The starting design is an antibody Fv modelled against the sulfur carrier subunit of molybdopterin synthase from Chloroflexota.

Target: MISINIKPFARYREIIGEKDIVMNLPEGSSVSDLITDLVNKYPYLKPIESKIVVAVNYEYQDHDHLLRSNDEVALIPPVSGGN

Starting design: VH: EVQLVESGGGLVQPKGSLKLSCAASGFTFSNFEMNWVRQAPGKGLEWVARILAKALGSATYYADSVKDRFTISRDDSQSMLYLQMNNLKTEDTAMYYCVRSNLKPKGDVATEVMVYWGQGTLVTVSA VL: DIQMTQSTSSLSASLGDRVTISCRASQDISNYLNWYQQKPDGTVKVLIYYASSLHSGVPSRFSGSGSGTDYSLTISNLEQEDIATYFCQQDYKSPLTFGGGTKLEIK

Folding the sequences together gives this model.
């Protein structure tokens, strides 16, 4: 089992209603697996599930990226540096 | 150790073209937003262009002064950043810096901050 | 485009002084404001991001403040190594823009 620290930003924080989330996943889990569990816990995320952008330890990653215990996963809105 | 090494600068005539390169090492290149920033001799810093990380579709953005003349691109397999400069003008004379941004969270926002700067490559546009 | 104005182009101060460098945006940039230091040899470092957050490894004598259109960088207890040109930069809206710079010299 690995423990993942999730930090939603901006609109994701509004949808989720929490600043910080901890989720436990099997060893060998991917970003895609994490997103599936997030959407199951927070169903309002379902319409945008495939479009969620994450940064793992402040590096953007594709959904097939494998997670490690204590990784910090930020949920990033699709627009940076522009409003 | 993060390293950014620019090359391809030189002397070029007005309306000419030049392609700058930046070789990146010490980090997973595709995971980061990259920028070109320039500084004319004796002048301030001017942002030129940026290209987003692969996960963000490598979207590109340009300063108004270079839009439609310059093209930023990246080759993630070779860890290379490029700037194709066409229809060059004397006001494009500058030191050109390759810059990596870091994503920095603060409260409920996350911002891209220009943390790592190369040493620059000089472009001189002169008749 | 958002214009960034540093009304003071150069500034002289003594070692140990407290100096403040001002930056004004042409519109509200909601704290999306960074400060950079360029040493005389041309090397550039970020000092402050998001108006007031200190970048890791930057001495605590540097601080940032302001909101809306008006921002400031303060250097307390000025040291010889602080001889540099200081730039503000907004990342609120593309295109990203820098202020004109403020050159700091030690008397």
């Amino acid at each position: 089992m690995i423990s993942i620290n999730i930090k939603p930003f901006a609109r994701y924080r509004e949808i989720i209603g929490e600043k910080d989330i901890v989720m436990n996943l099997p060893e060998g889990s991917s970003v895609s697996d994490l997103i599936t569990d997030l959407v199951n816990k927070y169903p309002y995320l379902k319409p945008i599930e495939s479009k969620i952008v994450v940064a793992v330890n402040y590096e953007y990653q594709d959904h097939d990226h494998l997670l490690r215990s204590n990784d910090e996963v930020a949920l990033i809105p699709p627009v940076s540096g522009g409003n | 150790e993060v390293q950014l090494v620019e090359s391809g600068g030189g002397l070029v005539q007005p309306k000419g073209s030049l392609k700058l390169s930046c070789a990146a090492s010490g980090f997973t290149f595709s995971n980061f937003e990259m920028n070109w920033v320039r500084q004319a001799p004796g002048k301030g810093l001017e942002w030129v262009a940026r290209i987003l990380a692969k996960a963000l579709g490598s979207a590109t953005y340009y300063a108004d002064s270079v839009k439609d003349r310059f093209t930023i691109s990246r080759d993630d397999s070779q860890s290379m950043l490029y700037l194709q400069m066409n229809n060059l003008k004397t006001e494009d004379t500058a030191m050109y810096y390759c810059v990596r941004s870091n994503l920095k969270p603060k409260g409920d926002v996350a911002t891209e901050v220009m943390v790592y700067w190369g040493q620059g490559t000089l472009v001189t546009v002169s008749a | 485009d958002i214009q960034m104005t540093q009304s003071t182009s150069s500034l002289s101060a003594s070692l140990g002084d407290r100096v403040t460098i001002s930056c004004r945006a042409s519109q509200d940039i909601s704290n999306y404001l960074n400060w950079y230091q360029q040493k005389p040899d041309g090397t550039v470092k970020v000092l402050i991001y998001y108006a007031s957050s200190l970048h890791s490894g930057v001495p605590s004598r540097f601080s940032g403040s302001g909101s809306g259109t008006d921002y400031s960088l303060t250097i307390s207890n000025l040291e010889q190594e602080d001889i540099a040109t200081y730039f503000c930069q907004q990342d609120y809206k593309s295109p990203l823009t820098f202020g004109g710079g403020t050159k700091l010299e030690i008397k």

All structures here are computed, and each outcome is an assessment of a predicted interface rather than a measurement. Numbering is sequential along each chain. Binder residues are marked VH or VL; unmarked residues belong to the target.

CDR-H1 and CDR-H2 gather around the target loop bearing Glu59 and Tyr60. CDR-H3 spreads across Phe9, Tyr58 and Ile76 and reaches Arg13, while CDR-L3 makes a backbone hydrogen bond with Gly81 in the target's tail.

## Variant 1

VH Pro105 rests against Phe9 and Tyr58. What does VH Pro105 to Ile do?

Result: The predicted effect is neutral, so the starting design remains the incumbent, the best so far. Isoleucine meets the same two rings, apparently exchanging one nonpolar contact for an equivalent one.

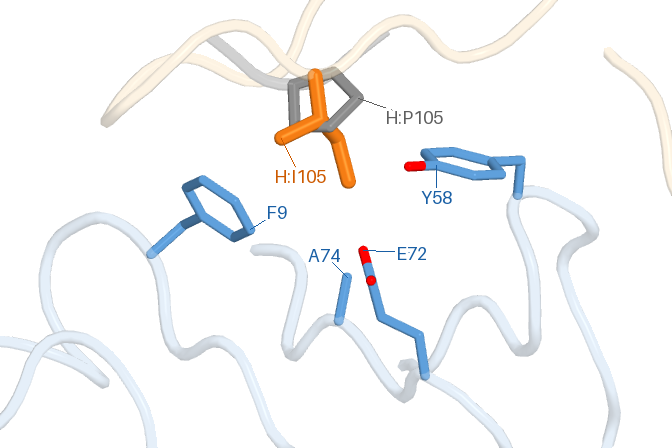
VH Pro105 to Ile beside Phe9 and Tyr58, with the old side chain gray, the new one orange and target residues blue. The close-ups each come from a single predicted structure, whose polar contacts are dashed; some don't hold up in repeat predictions, and the text doesn't count them.

## Variant 2

VH Asn31 hydrogen-bonds to Glu59 and pairs backbones with Tyr60; VL Asp91 and VL Tyr92 graze the tail. How do VH Asn31 to Tyr, VL Asp91 to Glu and VL Tyr92 to Gln fare together?

Result: A predicted loss. The new tyrosine lies against Glu59 and Gln61 without either hydrogen bond, and both VL positions lose touch. The missing bonds may matter, but no change is isolated.

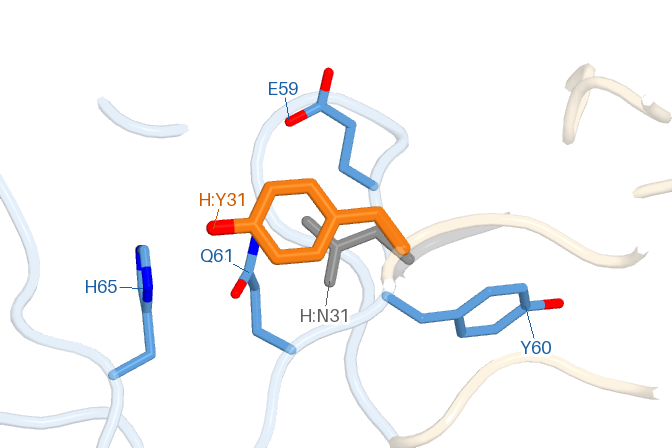
VH Asn31 to Tyr near Glu59, Tyr60 and Gln61.

## Variant 3

VH Leu103 sits against Tyr60 and Ile76. What follows from VH Leu103 to Gln?

Result: The predicted effect is strongly negative. The binder cannot be placed reliably, perhaps because a polar amide suits this hydrophobic surface poorly.

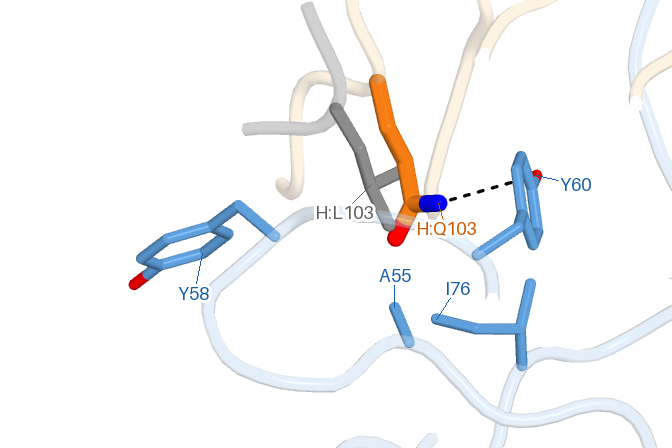
VH Leu103 to Gln with Tyr58, Tyr60 and Ile76.

## Variant 4

The backbone of VH Gly107 hydrogen-bonds to Arg13. How does VH Gly107 to Val compare?

Result: The predicted effect is negative. Valine only brushes Phe9 and Arg13, and the bond disappears, although VH Asp108 gains a salt bridge to Arg13. Glycine may permit a loop shape that branched valine resists.

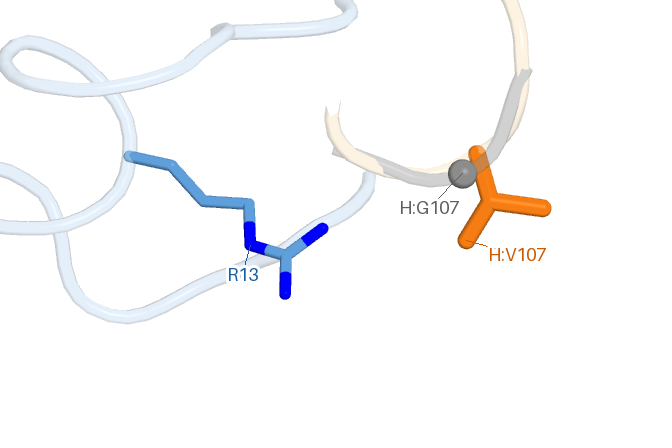
VH Gly107 to Val beside Arg13.

## Variant 5

VH Ala110 contacts Phe9. What happens with VH Ala110 to Leu?

Result: A predicted gain makes this the incumbent. Leucine reaches Tyr58 and Ile76 as well as Phe9, while VH Leu103 gives up Ile76. The longer side chain probably fills this hydrophobic patch more completely.

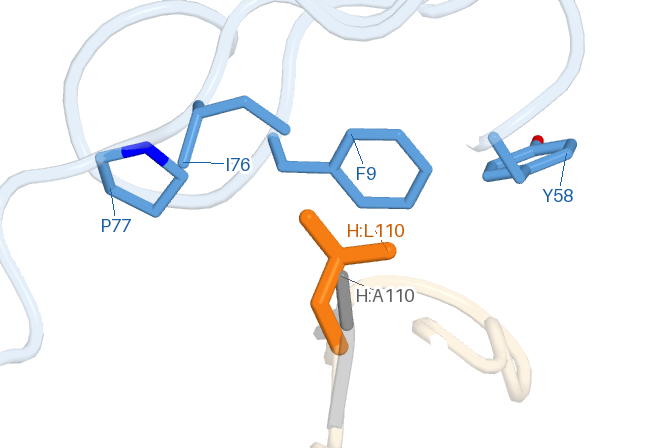
VH Ala110 to Leu among Phe9, Tyr58 and Ile76.

## Variant 6

VH Phe32 leans on Glu59, while VH Pro105 and VH Leu110 share the hydrophobic patch. What comes of VH Phe32 to Tyr, VH Pro105 to Phe and VH Leu110 to Pro?

Result: Together they bring a predicted loss. Tyrosine hydrogen-bonds to Glu59 and phenylalanine adds Ala74 and Ile76, but proline scarcely reaches the patch, and VH Asn31 loses its backbone bond. Those costs seem to outweigh the additions.

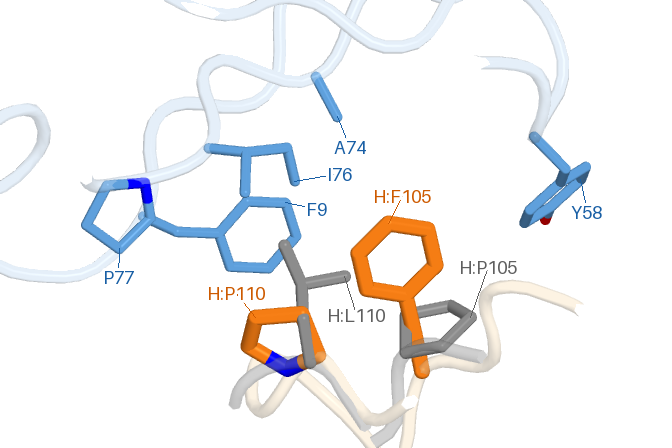
VH Pro105 to Phe and VH Leu110 to Pro near Phe9, Tyr58 and Ile76.

## Variant 7

VH Phe32 contacts Glu59, VH Glu112 hydrogen-bonds to Tyr60, and VL Tyr92 skims the tail. What about VH Phe32 to Lys, VH Glu112 to Leu and VL Tyr92 to His?

Result: A large predicted loss. Lysine forms a salt bridge with Glu59 and histidine pairs backbones with Asn83, but VH positions 31 and 112 lose their hydrogen bonds. The new links apparently cannot replace that network.

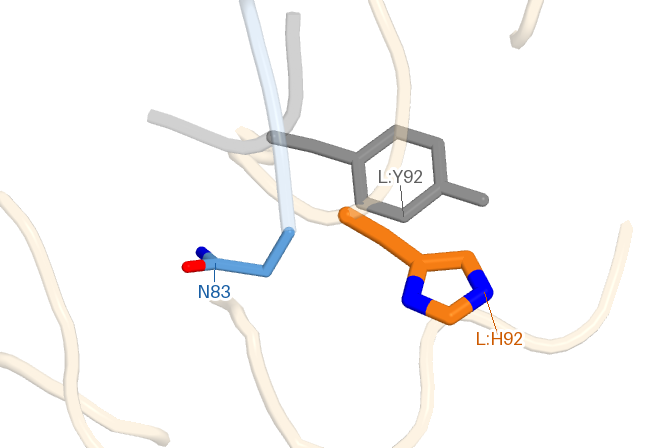
VL Tyr92 to His beside Asn83.

## Variant 8

VH Leu110 spans Phe9, Tyr58 and Ile76. How does VH Leu110 to Phe fare?

Result: The predicted effect is sharply negative. The ring meets Ile76 and Pro77 but leaves Phe9 and Tyr58, and VH Asn31 loses its backbone bond. Rigid aromatic bulk may shift the whole interface.

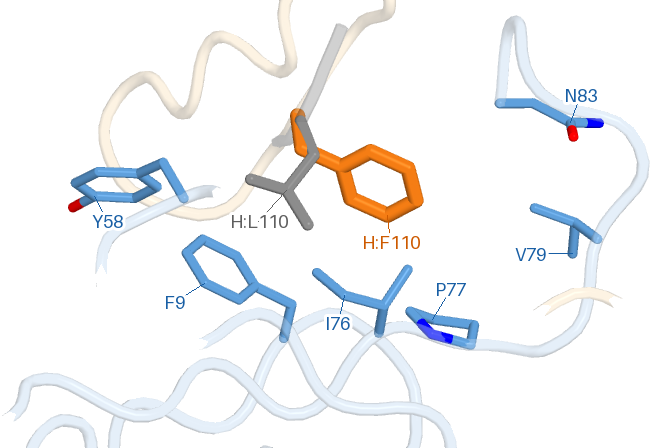
VH Leu110 to Phe with Phe9, Tyr58, Ile76 and Pro77.

## Variant 9

VH Asn31 bonds with Glu59 and Tyr60. What is the effect of VH Asn31 to Asp?

Result: The predicted loss is large. Aspartate hydrogen-bonds to Gln61 but forfeits both original bonds and puts a negative charge beside Glu59, making repulsion the likely cause.

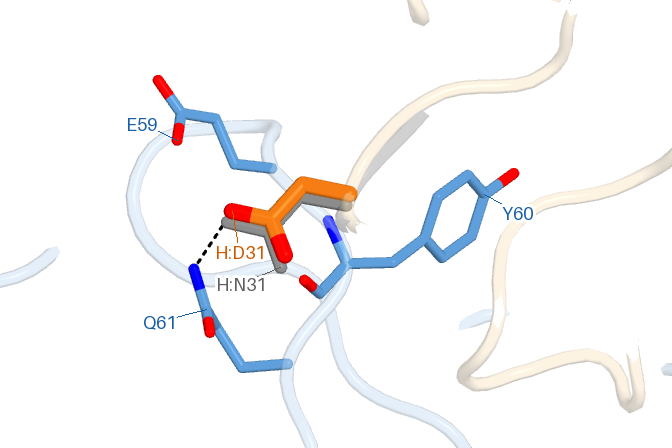
VH Asn31 to Asp near Glu59, Tyr60 and Gln61.

## Variant 10

VH Phe32 touches Glu59, VH Leu56 covers Val53 and Tyr60, and VH Leu103 now meets Tyr58 and Tyr60. What do VH Phe32 to Gln, VH Leu56 to Asn and VH Leu103 to Ile yield?

Result: A strongly negative predicted effect. Glutamine hydrogen-bonds to Glu59 and isoleucine keeps both tyrosines, but asparagine makes only glancing contact and VH Ala55 leaves Tyr60. Thinner packing around Tyr60 may contribute.

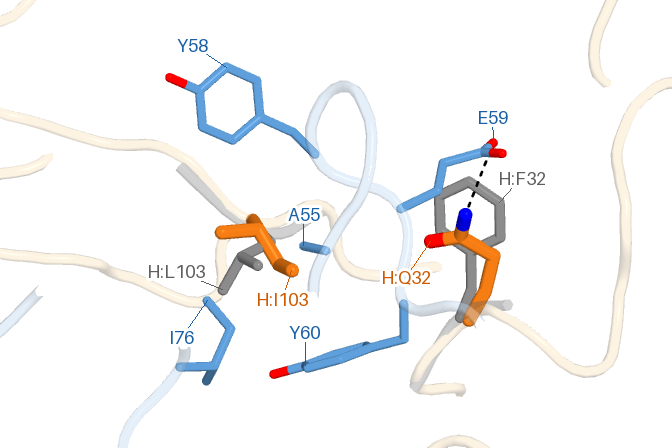
VH Leu103 to Ile and VH Phe32 to Gln around Tyr58, Glu59 and Tyr60.

## Variant 11

VL Asp91 has no consistent target contact in the incumbent. What does VL Asp91 to Asn do?

Result: The predicted effect is positive, and this becomes the incumbent. Asparagine merely grazes Gly81 and Gly82, too little to explain the gain. Removing a charge near the interface may help.

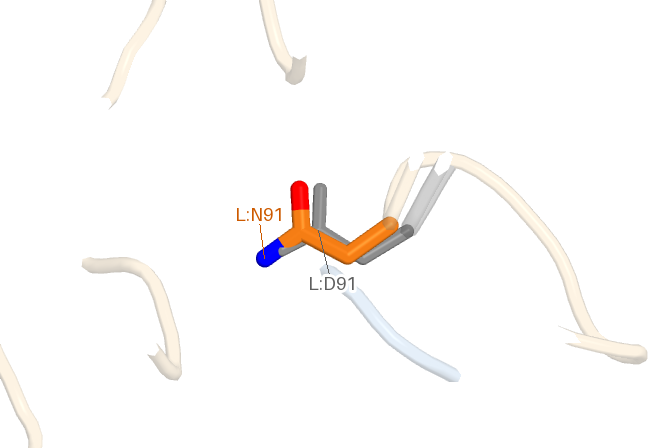
VL Asp91 to Asn, with no target residue close enough to draw.

## Variant 12

VH Ala53 touches Tyr60, VH Leu110 covers the patch, and VL Asn91 skirts the tail. How do VH Ala53 to Ser, VH Leu110 to Tyr and VL Asn91 to Glu compare?

Result: They give a large predicted loss. Serine and tyrosine keep the earlier contacts, tyrosine adding Ala74, but glutamate finds no steady partner and VH Asn31 loses its backbone bond. Aromatic bulk or the restored charge could be responsible.

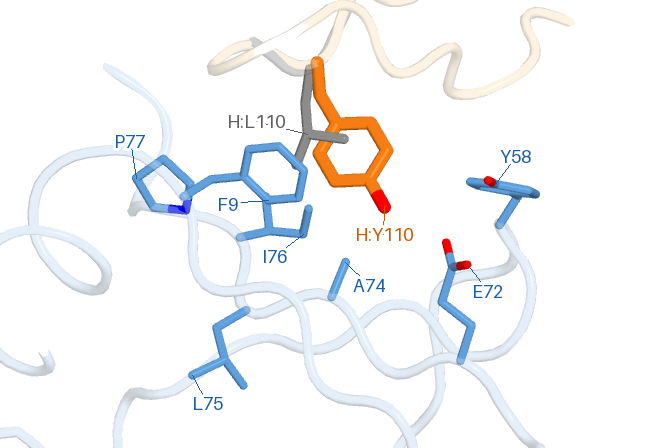
VH Leu110 to Tyr among Phe9, Tyr58, Ala74 and Ile76.

## Variant 13

VH Ser101 lacks a steady contact; VH Pro105 and VH Leu110 lie on the patch. What follows from VH Ser101 to Asn, VH Pro105 to Glu and VH Leu110 to Ile?

Result: A predicted gain, and all three changes join the incumbent. Glutamate retains the packing, forms a salt bridge with Lys7 and hydrogen-bonds to Tyr58. Isoleucine keeps leucine's partners, while asparagine stays unengaged. Glutamate's new bonds are a plausible explanation, though untested alone.

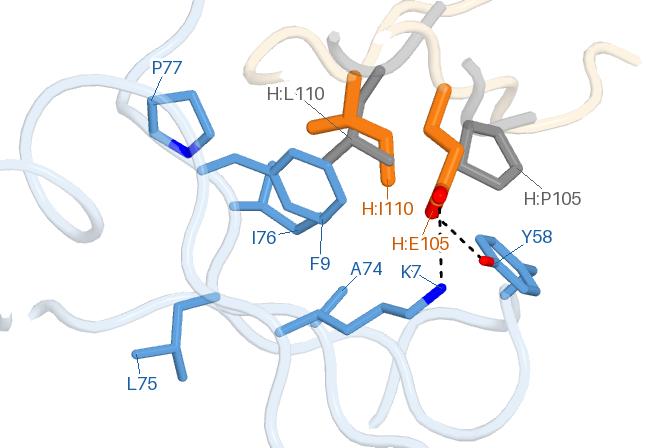
VH Leu110 to Ile and VH Pro105 to Glu with Lys7, Phe9, Tyr58 and Ile76.

## Variant 14

VH Phe32 contacts Glu59, VH Glu105 bonds with Lys7 and Tyr58, and VH Ile110 covers the patch. What happens with VH Phe32 to Tyr, VH Glu105 to Phe and VH Ile110 to Pro?

Result: The predicted effect is heavily negative. As in variant 6, the new rings add contacts while proline largely withdraws. Surrendering glutamate's bonds probably adds to the cost.

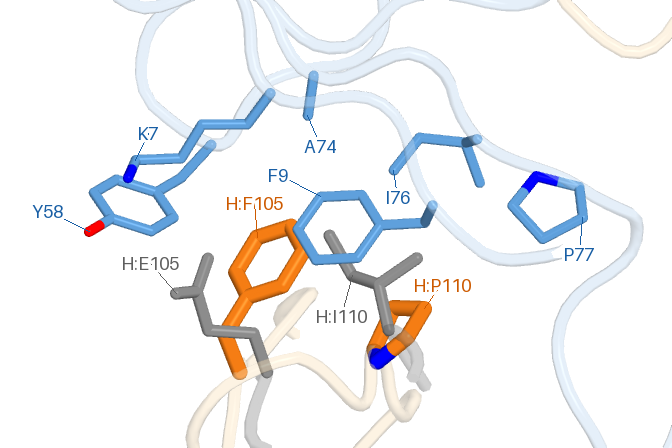
VH Glu105 to Phe and VH Ile110 to Pro near Lys7, Phe9 and Tyr58.

## Variant 15

VH Asn31 engages Glu59 and Tyr60, VH Asp108 pairs backbones with Ala10 and touches Arg13, and VL Ser94 meets Gly82. What comes of VH Asn31 to Asp, VH Asp108 to Leu and VL Ser94 to Thr?

Result: A large predicted loss. No dependable pose emerges, so contacts cannot explain it, though the first change was damaging alone in variant 9.

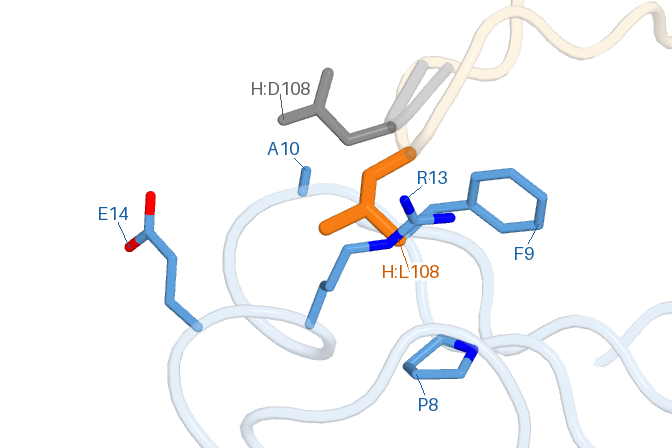
VH Asp108 to Leu near Ala10 and Arg13, with the variant overlaid on the earlier design's pose.

## What the predictions favor

Variant 13 is the best overall, with a confidently modelled interface and a large predicted gain over the start. It carries VH Ser101 to Asn, VH Pro105 to Glu, VH Ala110 to Ile and VL Asp91 to Asn.

Final design: VH: EVQLVESGGGLVQPKGSLKLSCAASGFTFSNFEMNWVRQAPGKGLEWVARILAKALGSATYYADSVKDRFTISRDDSQSMLYLQMNNLKTEDTAMYYCVRNNLKEKGDVITEVMVYWGQGTLVTVSA VL: DIQMTQSTSSLSASLGDRVTISCRASQDISNYLNWYQQKPDGTVKVLIYYASSLHSGVPSRFSGSGSGTDYSLTISNLEQEDIATYFCQQNYKSPLTFGGGTKLEIK

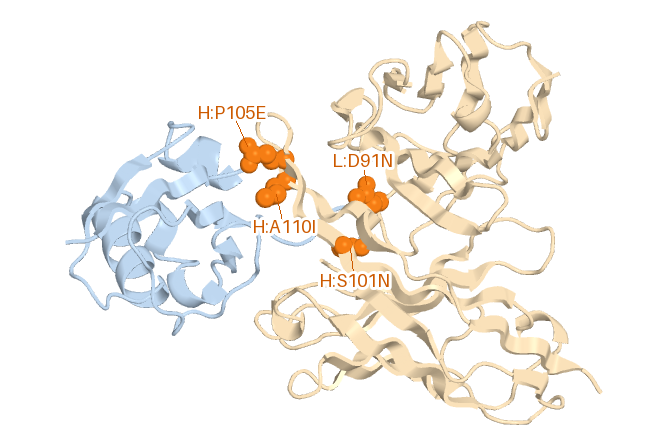
The final complex, target pale blue and binder pale orange, with side chains that differ from the start as orange spheres.

On the patch of Phe9, Tyr58 and Ile76, the predictions favor leucine or isoleucine at VH 110, with VH Glu105 reaching Lys7 alongside. Around Glu59 and Tyr60, they favor neutral, hydrogen-bonding VH Asn31 and hydrophobic VH Leu103. VH Phe32, VH Leu56 and VH Glu112 also support this region, though they are changed only in combinations. Glycine is preferred at VH 107 and an uncharged amide at VL 91.

The predictions argue against aromatics or proline at VH 110, a polar amide at VH 103, an acid beside Glu59, and extra contacts that cost the backbone bond between VH Asn31 and Tyr60.